Q: The target is a gammaproteobacterial protein containing a pyridoxamine 5'-phosphate oxidase N-terminal domain: MSEISKQELEDITQRYQELMASQQTLLLSTASANGVPDISYAPFVRDDEGVFYIYVSEMACHTVNLLNNPQASILFIRPESESPNLFARERAVLSCSVSEISRDDVIYADRIQALQDKFGEVVSVLGSLPDFHLFALRPENGRYIIGFGRAFSINMNDGSLRHI

The starting design is a 90-residue minibinder: QSKAELKKQMKILIKLFKQHPKDKKAKEVVKILSDVLEDDDFDEEYILKIFQIGVRIYVLKLGMVDNPPNGVSAEDLLERLIRLREEHKR

Computed backbone of the complex, before any changes:
């Protein structure tokens, strides 16, 4: 058992949040209705409650998977070059429930505007195609690994970390 | 969807393709879209069809598609775009 001070845990929590805030895309794991896995990525925005929103096409496998099996795992991971031990790369792994935000939903326009603010006018052009879907990825469980021997569970209610 | 709004969206799409000046397909799409944009004789249905094909070419060029159906390659869509423009130009 590691003895981690309250101050050090707060510093590690800030680093966990910085890891996610420093990235504009997330790595995405989905599965078909029969459990066939897929790995992909997507640009995202995140709201104040920690929900992730992605805007993806029916032509991509992950969209069909999410429509038929609304579960996902997402990964934020530091580059290999920044890891002194490649078996313990710094990463955050979040297991999410997924829901589609329909074009008739009151929050749809707000989330599309947030994506457009972050990524530009391309989002407006993509929305002209009827086969793009907006998904909310809502974290239910998570863990953050900062390095060797330093793994933490994430409290999804307040974002705090607990040493495992 | 007004003709003016479609032309505004077309200008955005042209700008997006112009970010890739070394891509031969992007150059051809820009040429076709610009030609359509400058000609007031095209109706809204034609402009919309041209625009949506252009957006699909853009999506394919981003690599957003894992398993495109038959006949959906960027080259196939460009050929369709060229044929539509030539047929209407008479």
């Amino acid at each position: 058992m590691s003895e981690i001070s309250k101050q050090e845990l707060e510093d590690i929590t800030q680093r966990y949040q910085e890891l996610m805030a420093s990235q504009q895309t997330l790595l995405l794991s989905t599965a078909s209705a029969n459990g066939v896995p897929d790995i992909s990525y997507a640009p995202f925005v995140r709201d104040d409650e920690g929900v992730f929103y992605i805007y993806v096409s029916e032509m991509a496998c992950h969209t069909v998977n999410l429509l038929n099996n609304p579960q996902a795992s997402i990964l934020f991971i530091r580059p290999e070059s920044e890891s002194p031990n490649l078996f313990a790369r710094e990463r955050a792994v979040l297991s999410c429930s997924v829901s589609e935000i329909s074009r008739d939903d009151v929050i749809y326009a707000d989330r599309i505007q947030a994506l457009q603010d972050k990524f530009g006018e391309v989002v407006s052009v993509l929305g002209s195609l009827p086969d793009f879907h907006l998904f909310a990825l809502r974290p239910e469980n998570g863990r953050y690994i900062i390095g060797f021997g330093r793994a933490f569970s994430i409290n999804m209610n307040d974002g705090s970390l607990r040493h495992i | 969807q007004s003709k003016a709004e479609l032309k505004k969206q077309m200008k955005i799409l042209i700008k997006l393709f112009k970010q890739h000046p070394k891509d031969k397909k992007a150059k051809e799409v820009v040429k076709i879209l610009s030609d359509v944009l400058e000609d007031d004789d095209f109706d809204e249905e034609y402009i919309l069809k041209i625009f949506q094909i252009g957006v699909r070419i853009y999506v394919l060029k981003l690599g957003m598609v894992d398993n495109p159906p038959n006949g959906v390659s960027a080259e196939d869509l460009l050929e369709r775009l060229i044929r539509l423009r030539e047929e209407h130009k008479r």

How does it sit?

A: Every structure and outcome here is computed rather than measured. Binder helices 1 and 3 cover a greasy patch formed by the target's Val122, Val125 and Leu129. At its edge, binder Lys15 forms a salt bridge with target Glu121, and binder Gln9 hydrogen-bonds to target Ser124. Binder Val59 reaches the target's Met59 and Phe132, and the following loop, carrying Val65 and Asp66, lies along the target's Met59 and Cys61.

Q: Would you expect F51I+R56M+M64R to loosen this binder's hold?

A: Yes, the predicted hold loosens greatly, and the starting design remains the parent. In the parent, Phe51 rests on target Ser128, Arg56 lies against target Leu129, and Met64 grazes target Ala60. The variant cannot be placed reliably, so its contacts are unknown.

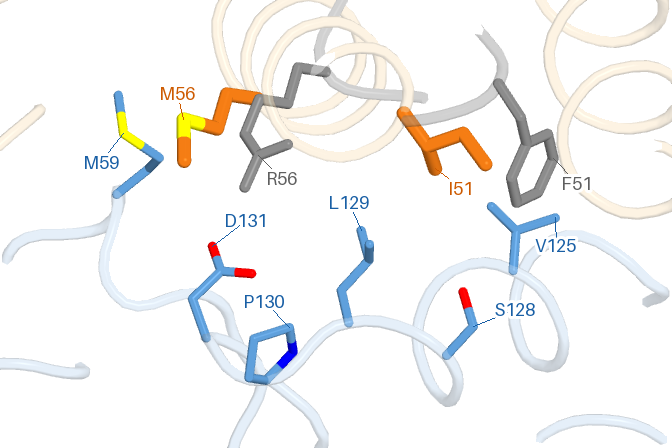
R56M and F51I near target Ser128 and Leu129, with old side chains gray, new ones orange and target residues blue. Each close-up shows one of several predicted models, with close polar atoms joined by dashes; the text goes by what most predictions agree on, which may be fewer bonds.

Q: Does F51S+V59E damage the interface?

A: No, predicted binding holds about level, and the parent stays. Ser51 gives up phenylalanine's contact with target Ser128. Glu59 leaves target Met59 but still touches target Phe132 and hydrogen-bonds to target Ser57. Binder Arg56 and Asn67 now engage target Met59, perhaps offsetting the losses.

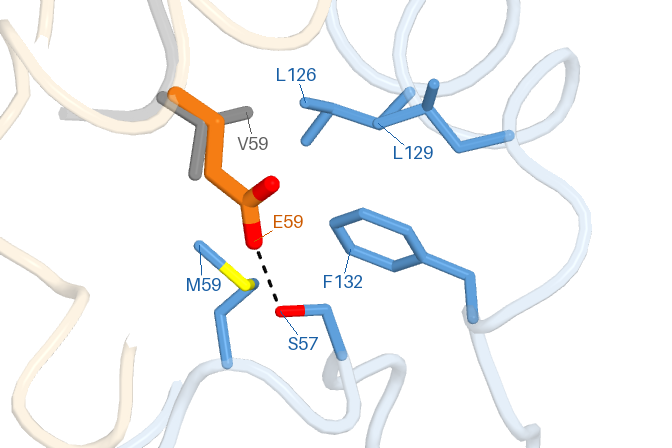
V59E with target Ser57, Met59 and Phe132.

Q: Should I expect R56K+V59S+D66R to boost binding?

A: No, expect a decline, so the parent is kept. The replaced residues touch the target's Leu129, Met59, Phe132 and Cys61. Arginine might seem a better neighbour than Asp66 for the target's acidic Asp38, but no dependable arrangement emerges to show such a pairing.

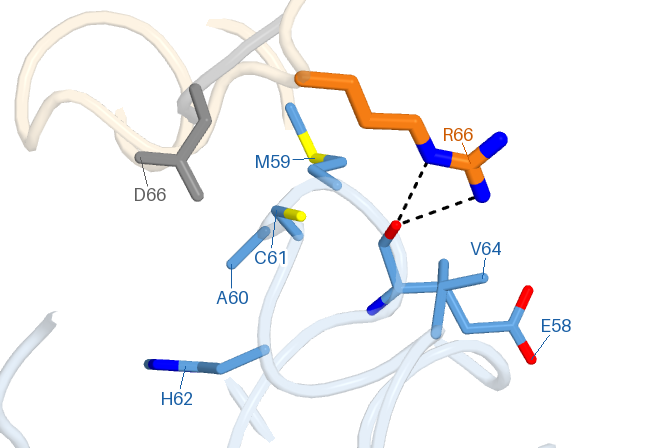
D66R with target Met59, Ala60 and Cys61.

Q: If we make Q9K+Q52E+N67F, do we lose affinity?

A: No, predicted affinity is about the same, and the parent stands. Position 9 trades a hydrogen bond to target Ser124 for one to target Ser128. Glu52 lies against target Leu129 as glutamine does, and Phe67, like asparagine, only brushes target Met59.

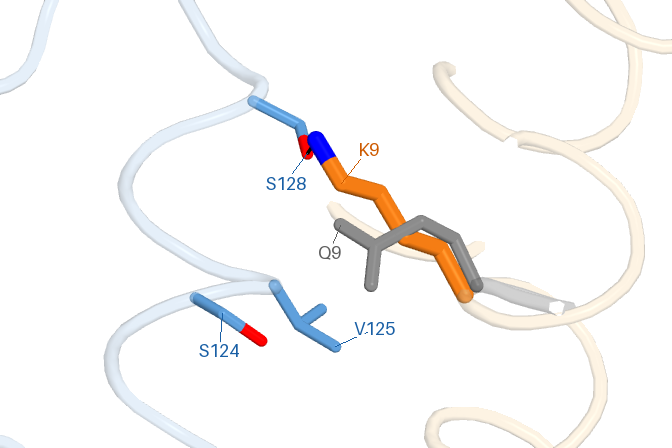
Q9K with target Ser124 and Ser128.

Q: Does the L13F+K15M+R56K variant hold on more tightly?

A: Seemingly not; its modelled grip loosens, and it is dropped. Phe13 meets target Val125 more fully than leucine, and Lys56 preserves the contact with target Leu129. Uncharged Met15, however, loses the salt bridge to target Glu121, which may contribute.

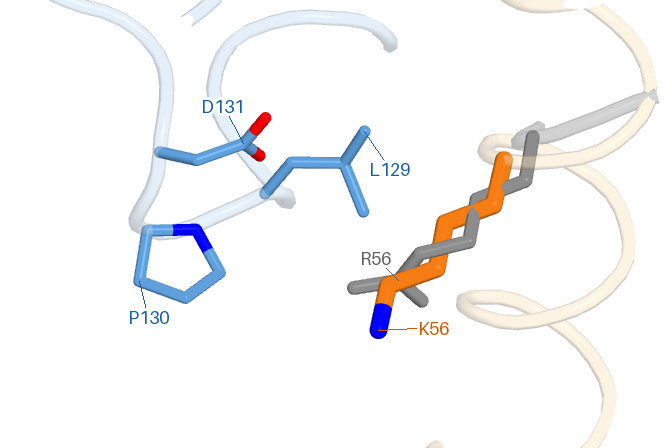
R56K with target Leu129, Pro130 and Asp131.

Q: Would you expect K25E+V55T to loosen the hold?

A: No, it is predicted to tighten, and this design becomes the parent. Position 25 has no lasting target contact either way. Threonine is shaped like valine, with a hydroxyl replacing a methyl, and Thr55 still sits against the target's Val125 and Leu129. Binder Phe51 gains contact with target Val125, and binder Arg56 with target Met59. The fit may be subtly better, though neither substitution can be credited alone.

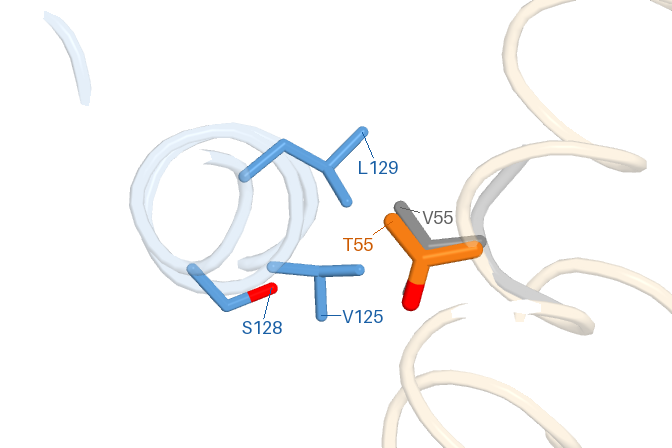
V55T with target Val125, Ser128 and Leu129.

Q: Can you tell me whether Q52N+V65I damages the interface?

A: Yes, predicted binding suffers, and the parent is retained. Gln52 skims the target's Ser128 and Leu129, while the shorter asparagine skims only Leu129. Ile65 touches target Met59 as valine does. Binder Phe51 loses target Val125, possibly reflecting a poorer fit.

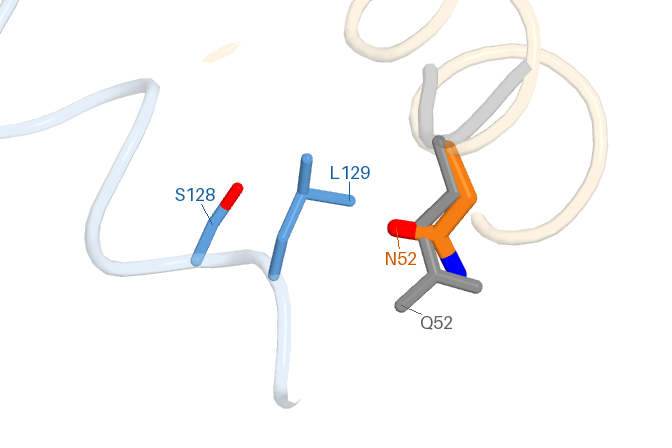
Q52N with target Ser128 and Leu129.

Q: Should I expect L13I+V65I to boost binding?

A: No, a decline is predicted, so neither is kept. Ile13 makes fuller contact with target Val125, Ile65 stays on target Met59, and binder Leu60 joins it there. These contacts don't explain the decline. V65I is common to this design and the previous one, which makes it a suspect.

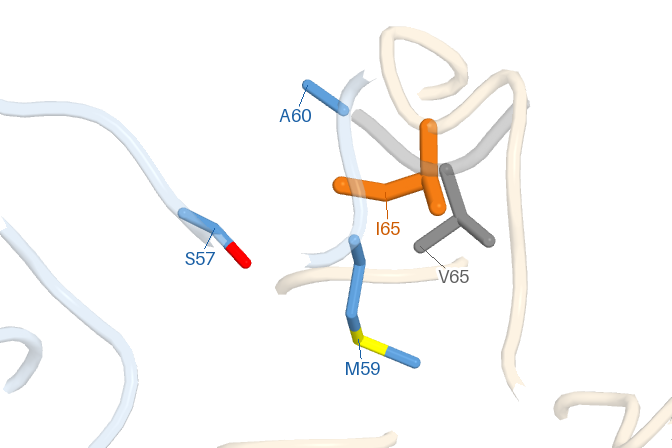
V65I with target Ser57, Met59 and Ala60.

Q: If we make Q52Y+T55Y, do we lose affinity?

A: Yes, computed affinity falls sharply, and the parent stays. No trustworthy placement emerges. Thr55 normally nestles against the target's Val125 and Leu129, with Gln52 alongside, so the bulky rings plausibly lack room.

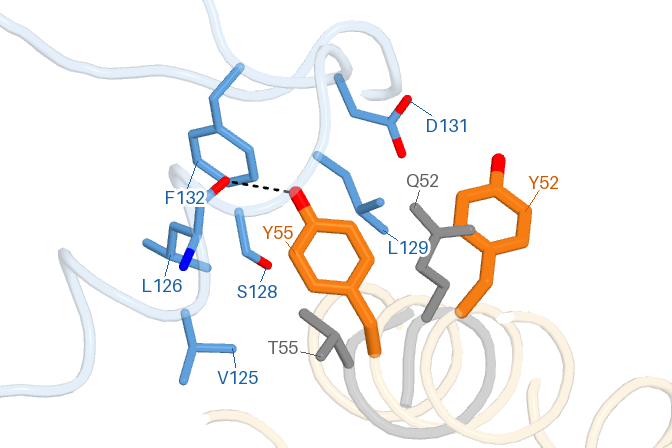
T55Y and Q52Y with target Val125, Ser128 and Leu129.

Q: Does M64I+D66Y grip the target more tightly?

A: Seemingly not; the predicted grip loosens, and the design is set aside. Ile64 retains a glancing contact with target Ala60 but loses methionine's light touch on the target's Met59 and Phe132. Tyr66 still lies against target Cys61, yet lacks Asp66's hydrogen bonds to the backbone of the target's Met59 and Cys61. Those bonds may anchor the binder's loop.

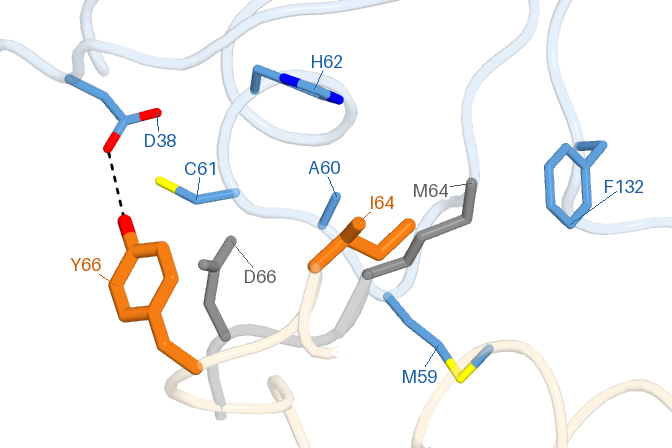
D66Y and M64I with target Met59, Ala60, Cys61 and Phe132.

Q: Would you expect I12W+K15Y to loosen the hold?

A: Yes, it loosens greatly in the prediction, so the parent remains. Ile12 touches the target's Glu121 and Val125, whereas Trp12 keeps only Glu121. Tyr15 forfeits the salt bridge, and binder Arg56 leaves target Met59. Large aromatics may fit poorly along this edge.

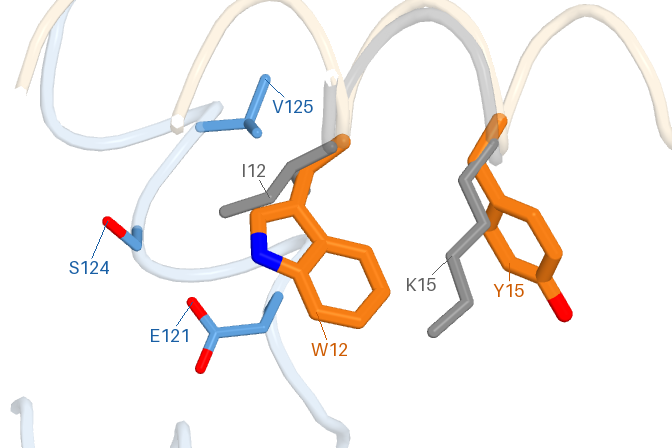
I12W and K15Y with target Glu121, Ser124 and Val125.

Q: Does L13F+K15M damage the interface?

A: Yes, predicted binding suffers badly, and the parent is unchanged. Phe13 again presses on target Val125 while Met15 loses target Glu121. Binder Thr55 also leaves target Val125, and binder Phe51 leaves target Ser128, suggesting that the new ring may displace helix 3. The pair is unfavorable here even without R56K.

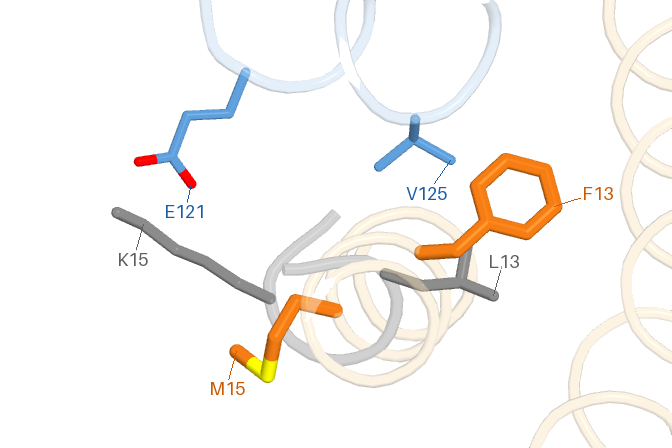
L13F and K15M with target Glu121 and Val125.

Q: Should I expect F51Y+M64E to boost binding?

A: No, expect a decline; neither is carried forward. Tyr51 adds a hydrogen bond to target Ser128 but loses target Val125. Glu64 abandons methionine's light contacts with the target's Met59, Ala60 and Phe132, nonpolar neighbours that probably suit a charge poorly.

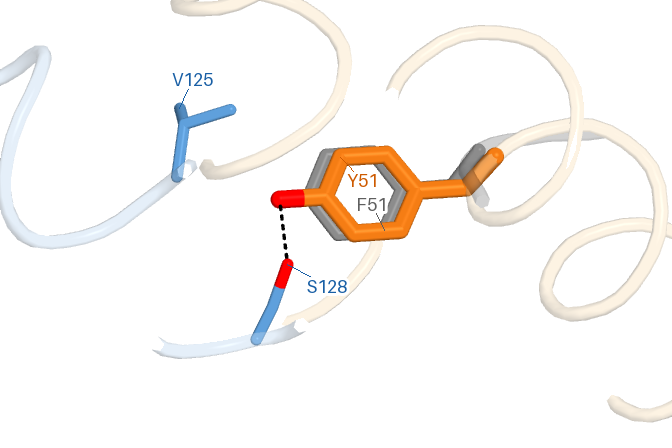
F51Y with target Val125 and Ser128.

Q: If we make H20M+L60F, do we lose affinity?

A: No, we gain predicted affinity, and this is the new parent. Position 20 stays off the target, and Phe60, like leucine, only grazes target Met59. The benefit may be indirect: binder Val59 settles against target Met59, while binder Asn67 forms a backbone hydrogen bond with that methionine and touches target Ala60. Binder Lys15 loses its salt bridge, so that pairing appears dispensable.

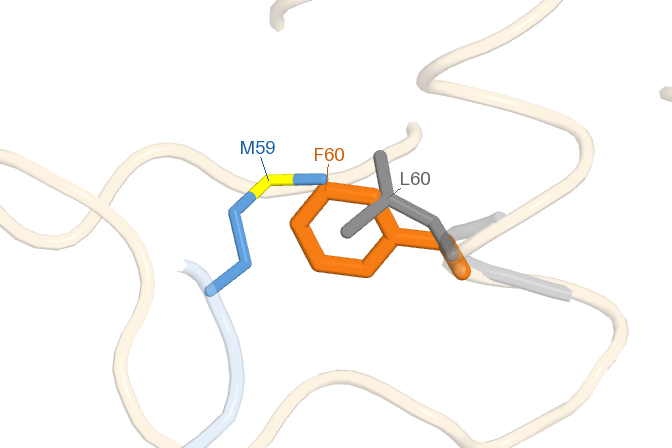
L60F with target Met59.

Q: Does the Q9L+E28Q+F51L variant hold on more tightly?

A: Seemingly yes; its predicted grip improves, and it becomes the parent. Leu9 exchanges glutamine's hydrogen bonds to target Ser124 for close contact with the target's Ser124 and Val125, plausibly extending the nonpolar cover. Leu51 keeps target Ser128 but releases Val125, and position 28 stays off the interface. Binder Thr55 gains target Leu126, while binder Leu16 loses target Val125. The credit belongs to the combination.

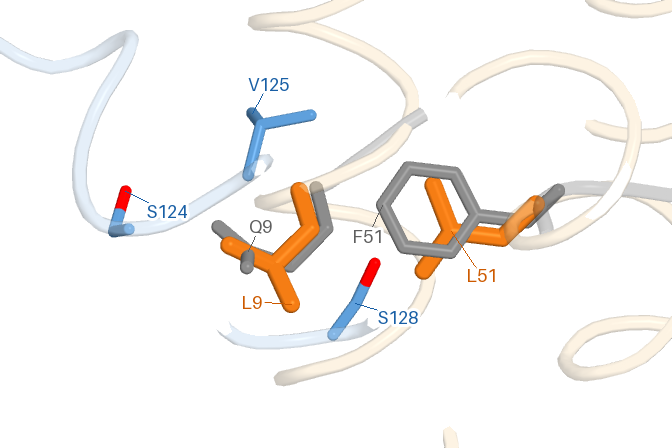
Q9L and F51L with target Ser124, Val125 and Ser128.

Q: Would you expect L51Q+T55V+D66T to loosen the hold?

A: Yes, the modelled hold loosens, so the parent is kept. Gln51 hydrogen-bonds to target Ser128 in place of leucine's nonpolar contact, and Val55 loses target Leu126. Thr66 preserves the bonds to the target backbone and removes the like charge near target Asp38, but no longer fits against the target's Ala60 and Cys61. Lost packing may outweigh the polar gains.

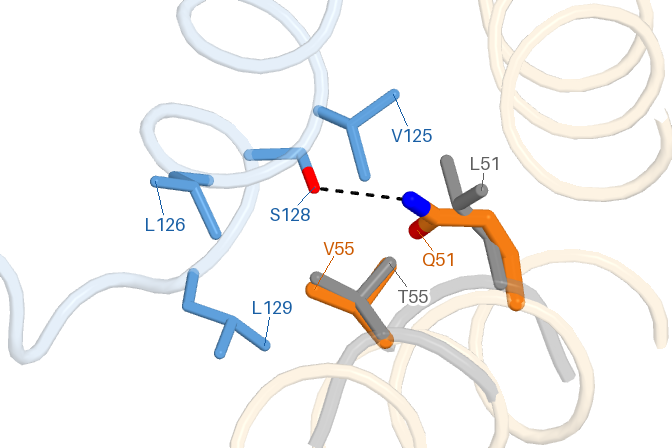
T55V and L51Q with target Val125, Leu126, Ser128 and Leu129.

Q: Can you tell me whether K11R+E79A damages the interface?

A: No, predicted binding is about the same, and the parent stays. Neither position makes lasting contact with the target before or after, which fits the lack of change.

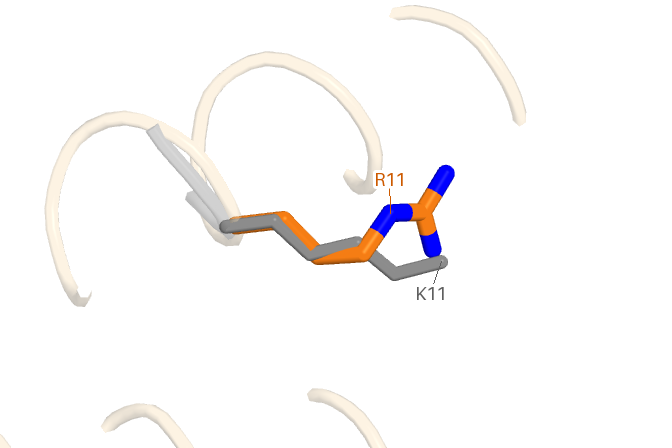
K11R, with no target residue close enough to be drawn.

Q: Which design is best overall?

A: The one carrying Q9L+H20M+K25E+E28Q+F51L+V55T+L60F: QSKAELKKLMKILIKLFKQMPKDKEAKQVVKILSDVLEDDDFDEEYILKILQIGTRIYVFKLGMVDNPPNGVSAEDLLERLIRLREEHKR

It is predicted to bind far better than the start, with a confidently modelled interface.

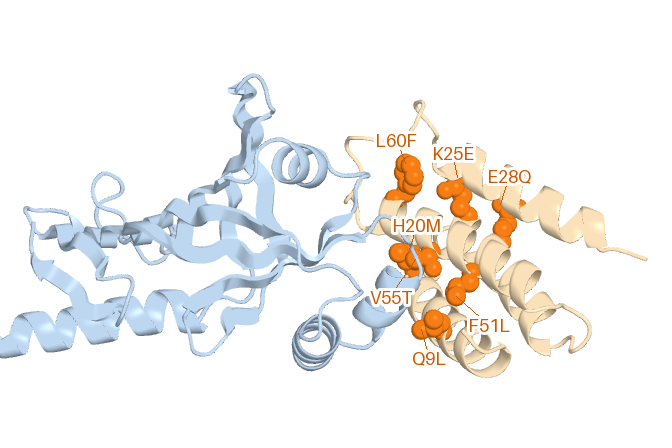
The final complex, with the target pale blue, the binder pale orange and side chains that differ from the start as orange spheres.

Q: What does this target want from a binder?

A: The predictions favor medium-sized nonpolar side chains over the target's Val122 and Val125: binder Leu9, Ile12, Leu13 and Leu16. On binder helix 3, they favor Leu51 against target Ser128, a compact Thr55 against the target's Val125, Leu126 and Leu129, and Gln52 bonding to the backbone of target Ser128. Binder Arg56 spans the target's Met59 and Leu129 and forms a salt bridge with its Asp131.

Around the target's Met59 and Phe132, they favor nonpolar binder residues, namely Val59, Met64, Val65 and Pro69, although a design with Glu59 holds level. Binder Asp66 and Asn67 hydrogen-bond to the target backbone between Glu58 and Cys61. Every design replacing Asp66 is predicted to bind worse, despite its like charge near target Asp38.

The predictions argue against large aromatics at binder positions 12, 13, 52 and 55, against replacing Arg56 or Met64, and against isoleucine at 65. Designs that add a hydrogen bond from position 51 to target Ser128 also fare worse. Because substitutions always come in groups, these preferences remain inferences.